Q: The target is a four helix bundle protein from Bacteroidota: MAKLRDIKNEVNYLIYEVISDCNTFMSIHPDKKDKAVKLVEEAVKLRNNLIQKINHPTETSSKYFKDLRTDLINGADKIFEKLRKLIK
The starting antibody Fv is: VH: EVKLVESGGGLVQPGGSLRLACATSGFTFENYLMSWVRQPPGKALEWLGFIRSEVFIDTTEYSASVKGRFTISRDNSQSSLYLQMNTLRAEDSATYYCARSNTRSSGFLAYWGQGTLVTVSA VL: DIVMTQSPSSLAVSAGEKVTMNCKSSQSLVNPPNGGNSLAWYQQKPGQSPKLLIYWASIQASGVPDRFTGSGSGTDFALTISSVQAEDLAVYYCKQSKSGSTFGGGTKLEIK

Structure prediction before any mutation:
């Protein structure tokens, strides 16, 4: 229970940091706003998917949750790379 | 292996200028927010400012104590961070650290250099 | 201008004892979008650079021993060391990063 609450917090904190980055990007690069909004949507989808897997785990192993943390980090990095590509 | 090395510290007169450098390796420098922090001898850590990653056009923020006198810049092609210090005062005497955030944009400073000492004395 | 106040300024304890030190901010550190608190704890051993211990108020940084626990929310935060060891001799700093950044004044921990 406490362990699941901790990983949910990690998901929410990192994903909303990514969303905050997208918002800052739109303020600085208003000509790229439409594409950055799609990245906000991608971040929300990633968050919701990971929370679903935490609430409805298919396994009870520590590897399952370690893999979820890896998916979180990789997904956040992928969104940031898409932001970076928008500036060429 | 993330590595940060500060340089450029030394003795300088009040009113003078000094430029510090932070050479980095082991990560994609241009993707990370970088910070400067100082510590006067025997005193608390003091955040000076940060410079955002290339995605955010290297925008900067400064503490009130140094705003207008210090300038943070970066050379992303050389993976180097800089602190230009102008109009130096005795209270600017400190060890100066560069630091990298734990993520690309957070204020949580996970990696630190060893520091470079700046002494401002008449 | 968020002011960070740490207490006590110093303390001395025996190895194996539980230690709690406090950090108070002048404004709430909650980030409404993510609900997290923009607070970190740093350890600085004598002659060394600072080391990140805790971020988001309660998440342990990589490689940090389990005996270090961060807690609190809003304006009141604590760092707890459940069983102090000799190598924990250090000054501990809290730092807010909600608006710019501000370090607290530090808490010096000594081992008797």
């Amino acid at each position: 229970m406490a362990k699941l609450r901790d990983i949910k917090n990690e998901v929410n904190y990192l994903i909303y940091e990514v969303i905050s980055d997208c918002n800052t990007f739109m303020s600085i690069h208003p000509d790229k706003k439409d594409k950055a909004v799609k990245l906000v949507e991608e971040a929300v989808k990633l968050r919701n998917n990971l929370i679903q897997k935490i609430n409805h785990p298919t396994e009870t192993s520590s590897k399952y949750f370690k893999d979820l943390r890896t998916d979180l980090i990789n997904g956040a990095d992928k969104i940031f790379e898409k932001l970076r590509k928008l500036i060429k | 292996e993330v590595k940060l090395v500060e340089s450029g510290g030394g003795l300088v007169q009040p009113g003078g200028s000094l430029r510090l450098a932070c050479a980095t390796s082991g990560f994609t420098f241009e993707n990370y927010l970088m910070s400067w922090v100082r510590q006067p001898p025997g005193k608390a850590l003091e955040w000076l400012g940060f410079i955002r990653s290339e995605v955010f056009i290297d925008t900067t923020e400064y503490s009130a104590s140094v705003k207008g006198r210090f300038t943070i810049s970066r050379d992303n092609s050389q993976s180097s961070l800089y602190l230009q210090m102008n109009t130096l005062r005795a209270e600017d005497s400190a060890t100066y650290y560069c630091a990298r955030s734990n993520t690309r944009s957070s204020g949580f400073l996970a990696y630190w250099g060893q520091g470079t000492l700046v002494t401002v004395s008449a | 201008d968020i002011v960070m106040t740490q207490s006590p300024s110093s303390l001395a304890v025996s190895a194996g004892e539980k230690v709690t030190m406090n950090c108070k901010s002048s404004q709430s550190l909650v980030n409404p979008p993510n609900g997290g608190n923009s607070l970190a704890w740093y350890q600085q051993k004598p002659g060394q650079s600072p080391k990140l211990l805790i971020y988001w108020a309660s998440i342990q940084a990589s490689g940090v021993p389990d005996r270090f626990t961060g807690s609190g929310s809003g304006t009141d935060f604590a760092l707890t060391i459940s069983s102090v060891q000799a190598e924990d001799l250090a000054v501990y700093y809290c730092k807010q990063s909600k608006s710019g950044s501000t370090f607290g004044g530090g808490t010096k921990l000594e081992i008797k």
Where do they meet?

A: On a mostly helical surface. VH covers the target's hydrophobic Phe25 and Phe80 and acidic Glu17, Asp21 and Asp77, while VL meets Tyr13 and Tyr16. All structures and binding effects here come from computation, not measurement. Numbering is sequential along each chain, and residues without a VH or VL label are the target's.

Q: What do VH F56L and VL I59L do?

A: VH Phe56 touches Asp21, Thr24, Phe25, Ile28 and Phe80; VL Ile59 touches Glu10 and Tyr13. Predicted affinity increases, making this variant the incumbent. VH Leu56 keeps Thr24 and Phe25, VL Leu59 meets Asp6 and Tyr13, and VH Val55 gains Leu83. The smaller VH side chain may let its loop settle, though neither mutation is isolated.

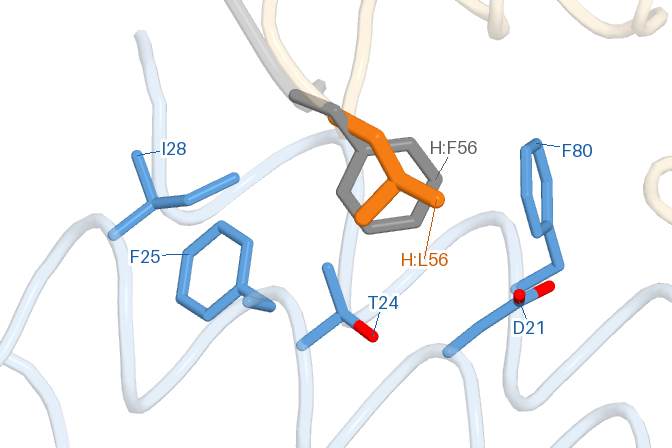
VH F56L, old side chain gray and new orange, with target Asp21, Thr24, Phe25, Ile28 and Phe80 in blue. Dashes in these pictures mark polar contacts in a single prediction; a bond that most other predictions lack is treated as absent in the text.

Q: What about VH N31V with VH R104F?

A: Both original residues touch Phe80, and VH Arg104 forms a salt bridge with Asp77 and a backbone hydrogen bond to Glu17. The pair is expected to hurt greatly. VH Phe104 rests against Asp77 and Phe80, while VH Val31 only grazes Arg84. Covering a carboxylate without a polar partner is probably costly.

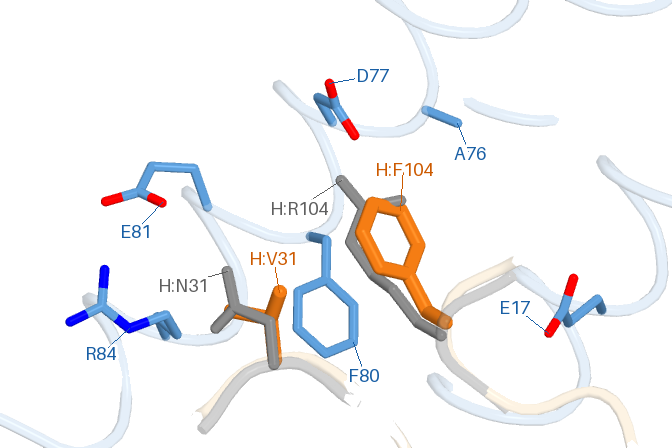
VH R104F and N31V with target Asp77, Phe80 and Arg84.

Q: And VH V55F with VH L56I?

A: VH Val55 sits against Phe25, Phe80, Leu83 and Arg84, and VH Leu56 against Thr24 and Phe25. Predicted affinity decreases. VH Phe55 reaches Ile87, but both positions lose Phe25, which may be the cause.

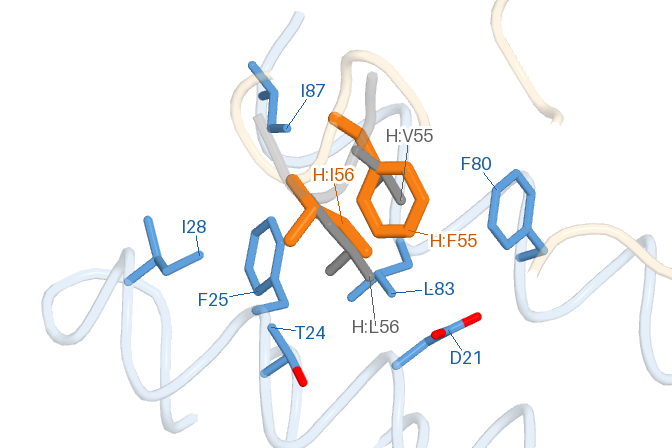
VH V55F and L56I with target Thr24, Phe25, Phe80 and Ile87.

Q: How do VH N31S and VH L56V fare?

A: VH Asn31 touches Phe80; VH Leu56 touches Thr24 and Phe25. Predicted binding is about the same, so the incumbent stays. VH Ser31 skims Glu81 and Arg84, and VH Val56 trades Phe25 for Ile28, perhaps an even exchange.

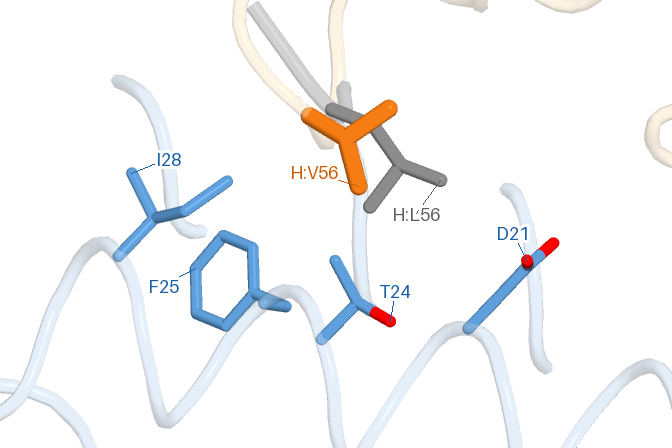
VH L56V with target Thr24, Phe25 and Ile28.

Q: What of VH S105R with VL P33M?

A: VH Ser105 hydrogen-bonds to Asp21 and, through backbone, Glu17; VL Pro33 brushes Tyr16. This variant is predicted to weaken binding. VH Arg105 forms a salt bridge with Asp21 and VL Met33 lies against Tyr16, but these gains may not repay losing serine's compact hydrogen bonding.

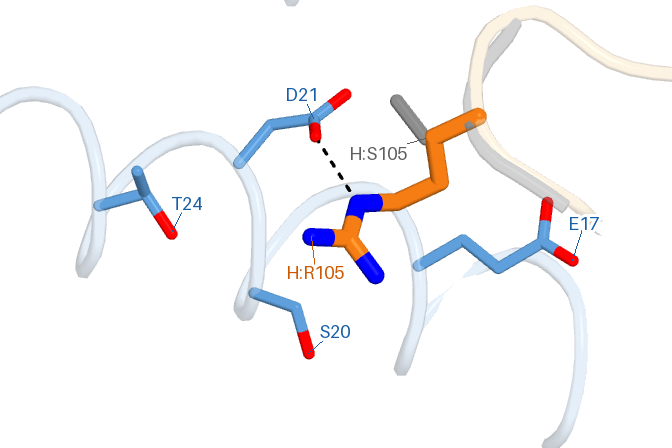
VH S105R with target Glu17, Ser20 and Asp21.

Q: And VH I57G with VL S38F?

A: VH Ile57 contacts Ile28 and His29, while VL Ser38 has no lasting contact. Predicted affinity increases, and both mutations join the incumbent. VH Gly57 hardly reaches Ile28, while VL Phe38 and VL Asn31 close on Tyr16. Covering that ring may help, as may a more flexible VH loop.

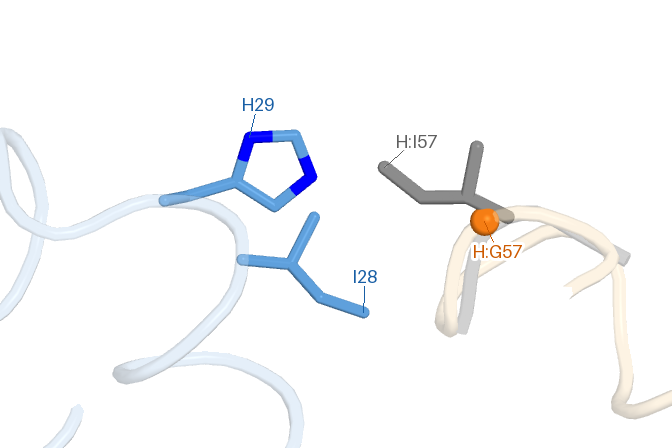
VH I57G with target Ile28 and His29.

Q: What happens with VH N102L and VL S97T?

A: Neither original residue steadily contacts the target. Expected affinity is essentially unchanged, and neither mutation is kept. The replacements also stay out of contact, which probably explains it.

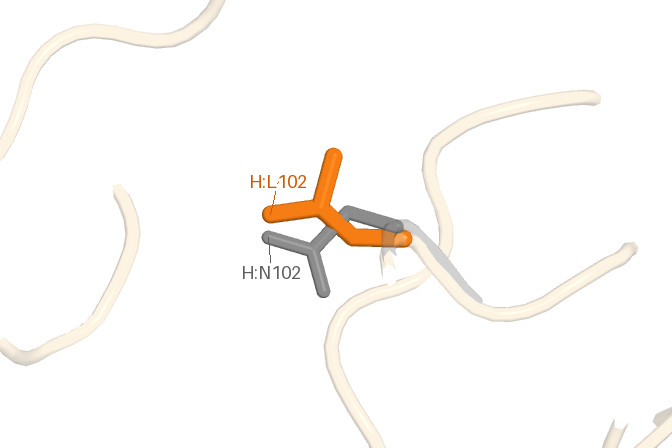
VH N102L, with no target residue near enough to draw.

Q: How about VH V55I with VH L56F?

A: VH Val55 now touches Phe25, Phe80, Leu83, Arg84 and Ile87; VH Leu56 touches Asp21, Thr24 and Phe25. The combination is expected to hurt. VH Phe56 adds Ile28, but VH Ile55 loses Phe25, suggesting that the larger pair fits less well.

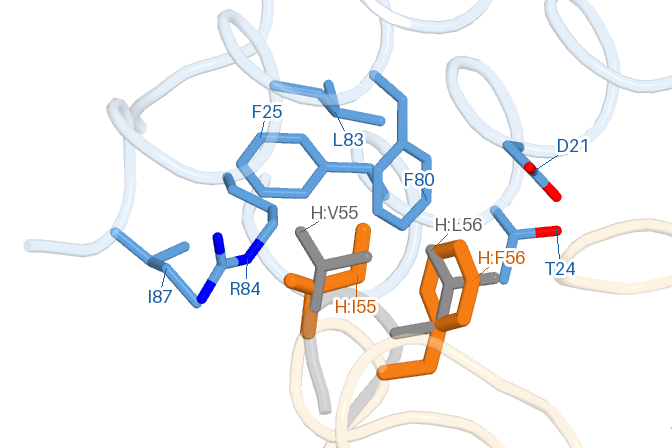
VH V55I and L56F with target Thr24, Phe25, Phe80 and Leu83.

Q: And VH L56F with VL L59I, restoring the starting residues?

A: VH Leu56 contacts Asp21, Thr24 and Phe25; VL Leu59 contacts Asp6, Glu10 and Tyr13. Predicted affinity decreases. VH Phe56 gains Ile28 and Phe80, but VL Ile59 keeps only Tyr13 and VL Phe38 loses Tyr16. Extra VH contact may come at VL's expense.

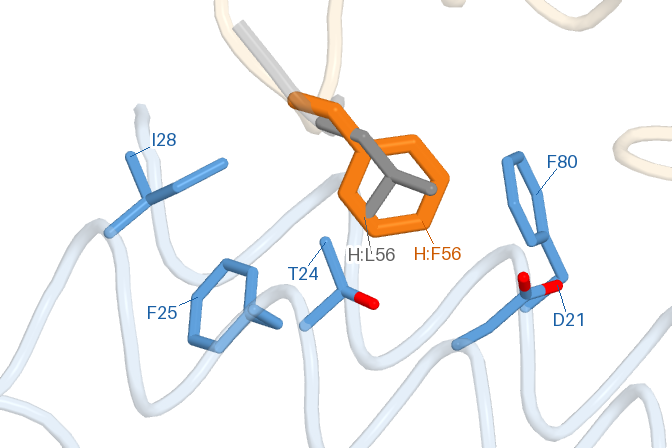
VH L56F with target Phe25, Ile28 and Phe80.

Q: What do VL P33D and VL S97T do?

A: VL Pro33 now leans on Tyr16, and VL Ser97 has no stable contact. Predicted binding hardly moves, so the incumbent stands. VL Asp33 still meets Tyr16 and VL Thr97 stays clear, so proline seems dispensable.

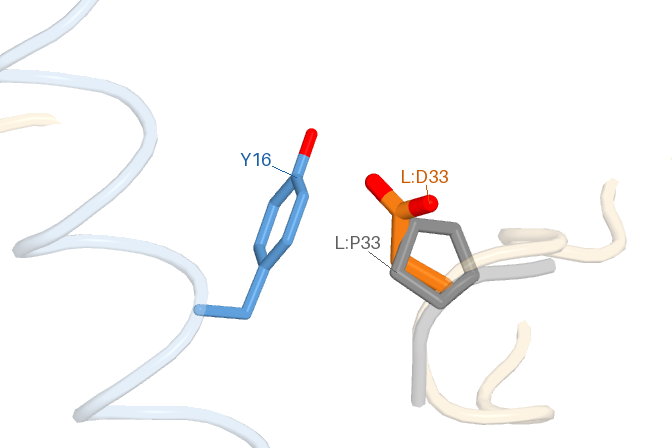
VL P33D with target Tyr16.

Q: What about VH N31L with VH R104H?

A: Both original residues touch Phe80; VH Asn31 hydrogen-bonds to Arg84, and VH Arg104 pairs with Asp77. Predicted affinity holds about level, and the incumbent remains. VH Leu31 touches Phe80 and Arg84, while VH His104 keeps Phe80 and hydrogen-bonds to Asp77. A polar partner may suffice there, though new salt bridges, including VH Glu30 to Arg84, could be compensating.

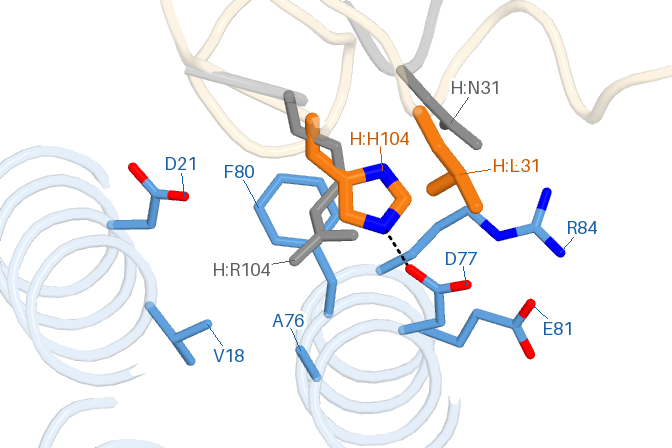
VH R104H and N31L with target Asp77, Phe80 and Arg84.

Q: And VH S105Q with VL F38Y?

A: VH Ser105 hydrogen-bonds to Asp21, and VL Phe38 covers Tyr16. These mutations are predicted to weaken binding. VH Gln105 touches Asp21 and Phe80 without that bond, and VL Tyr38 leaves Tyr16 to hydrogen-bond with Glu17. Either loss could be responsible.

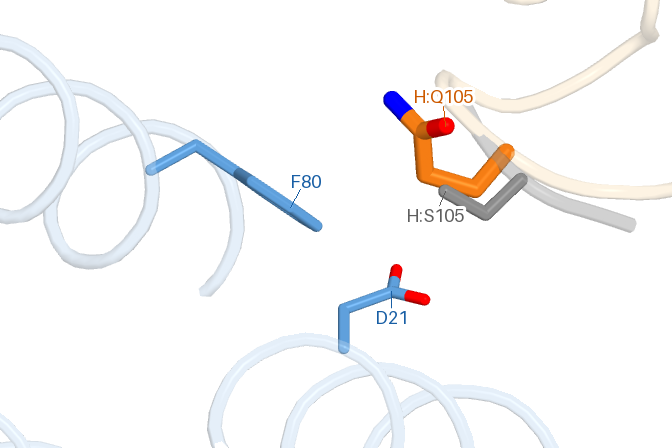
VH S105Q with target Asp21 and Phe80.

Q: How do VH E54Y and VL W56V fare?

A: VH Glu54 grazes Arg84, and VL Trp56 rests on Tyr13. Little change in affinity is predicted, and neither is kept. VH Tyr54 reaches Ile87 and Lys88. VL Val56 retains Tyr13 while VL Asn34 and VL Leu59 lose it, so gains and losses may cancel.

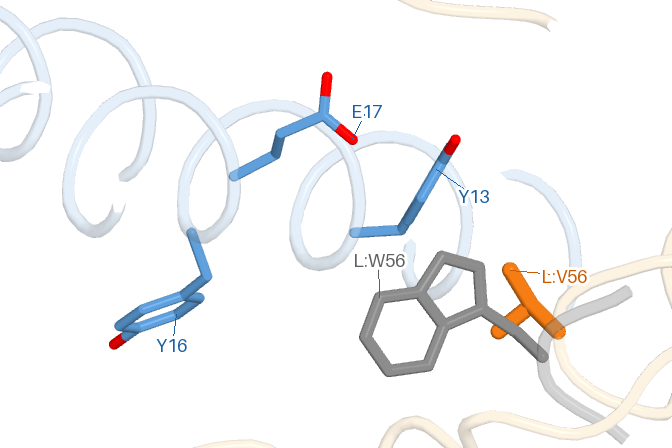
VL W56V with target Tyr13, Tyr16 and Glu17.

Q: What of VH R104F with VL W56F?

A: VH Arg104 pairs with Asp77 and touches Phe80; VL Trp56 touches Tyr13. Predicted affinity decreases sharply. VL Phe56 keeps Tyr13, while VH Phe104 lies against Ala76, Asp77 and Phe80. Both variants carrying VH Phe104 fare very poorly, pointing to an unpartnered Asp77, although neither isolates that mutation.

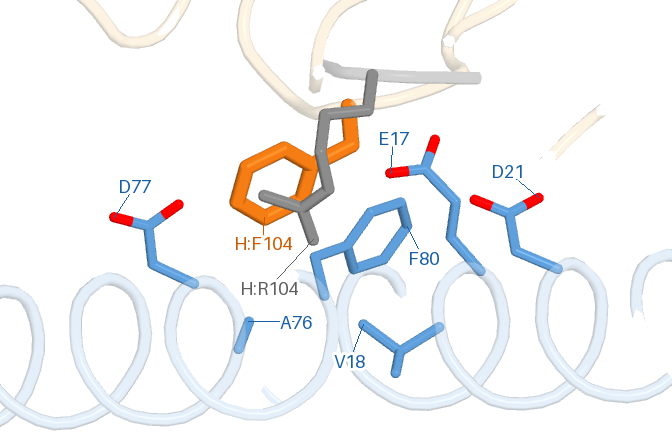
VH R104F with target Ala76, Asp77 and Phe80.

Q: And VH G57K with VH S106Y?

A: VH Gly57 just brushes Ile28, as VH Ser106 does Glu17. This variant is expected to hurt. Both replacements contact those partners more fully, but VH Leu56 loses Asp21, and VL Asn31 and VL Pro33 lose Tyr16. The added bulk may displace neighbouring loops.

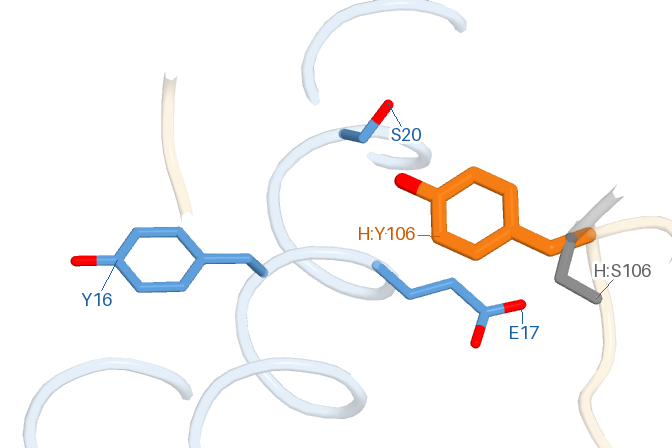
VH S106Y with target Tyr16, Glu17 and Ser20.

Q: Which design is best overall?

A: The incumbent carrying VH F56L, VH I57G, VL S38F and VL I59L. Its modelled interface is confident, and it is predicted to bind far better than the start: VH: EVKLVESGGGLVQPGGSLRLACATSGFTFENYLMSWVRQPPGKALEWLGFIRSEVLGDTTEYSASVKGRFTISRDNSQSSLYLQMNTLRAEDSATYYCARSNTRSSGFLAYWGQGTLVTVSA VL: DIVMTQSPSSLAVSAGEKVTMNCKSSQSLVNPPNGGNFLAWYQQKPGQSPKLLIYWASLQASGVPDRFTGSGSGTDFALTISSVQAEDLAVYYCKQSKSGSTFGGGTKLEIK

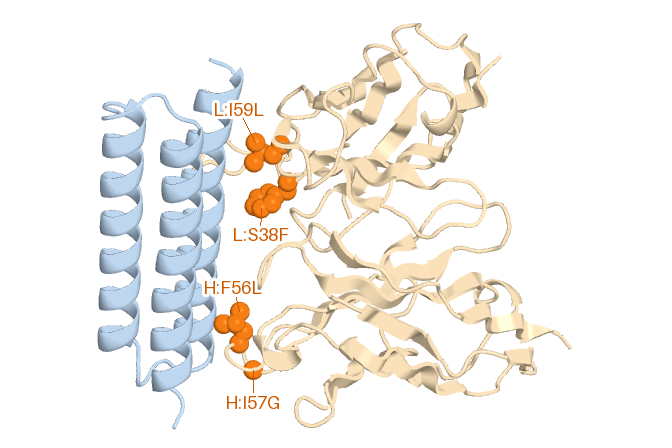
The final complex, target pale blue and binder pale orange, with side chains changed from the start as orange spheres.

Q: What does this target want from a binder?

A: At the hydrophobic patch, the predictions favor modest aliphatic side chains: VH Val55 spanning Phe25 and Phe80, with leucine or valine at VH 56.

The acidic residues call for polar partners: VH Thr103 for Glu17, compact VH Ser105 for Asp21, and VH Arg104, or possibly histidine, for Asp77.

Around the tyrosines, the favored design sets VL Phe38 against Tyr16, and VL Leu59 and a hydrophobic VL 56 against Tyr13.

The predictions argue most against phenylalanine at VH 104, and also against more bulk at VH 55 to 57, 105 and 106, even when it adds contacts. Because the mutations come in pairs, each single-position preference remains an inference.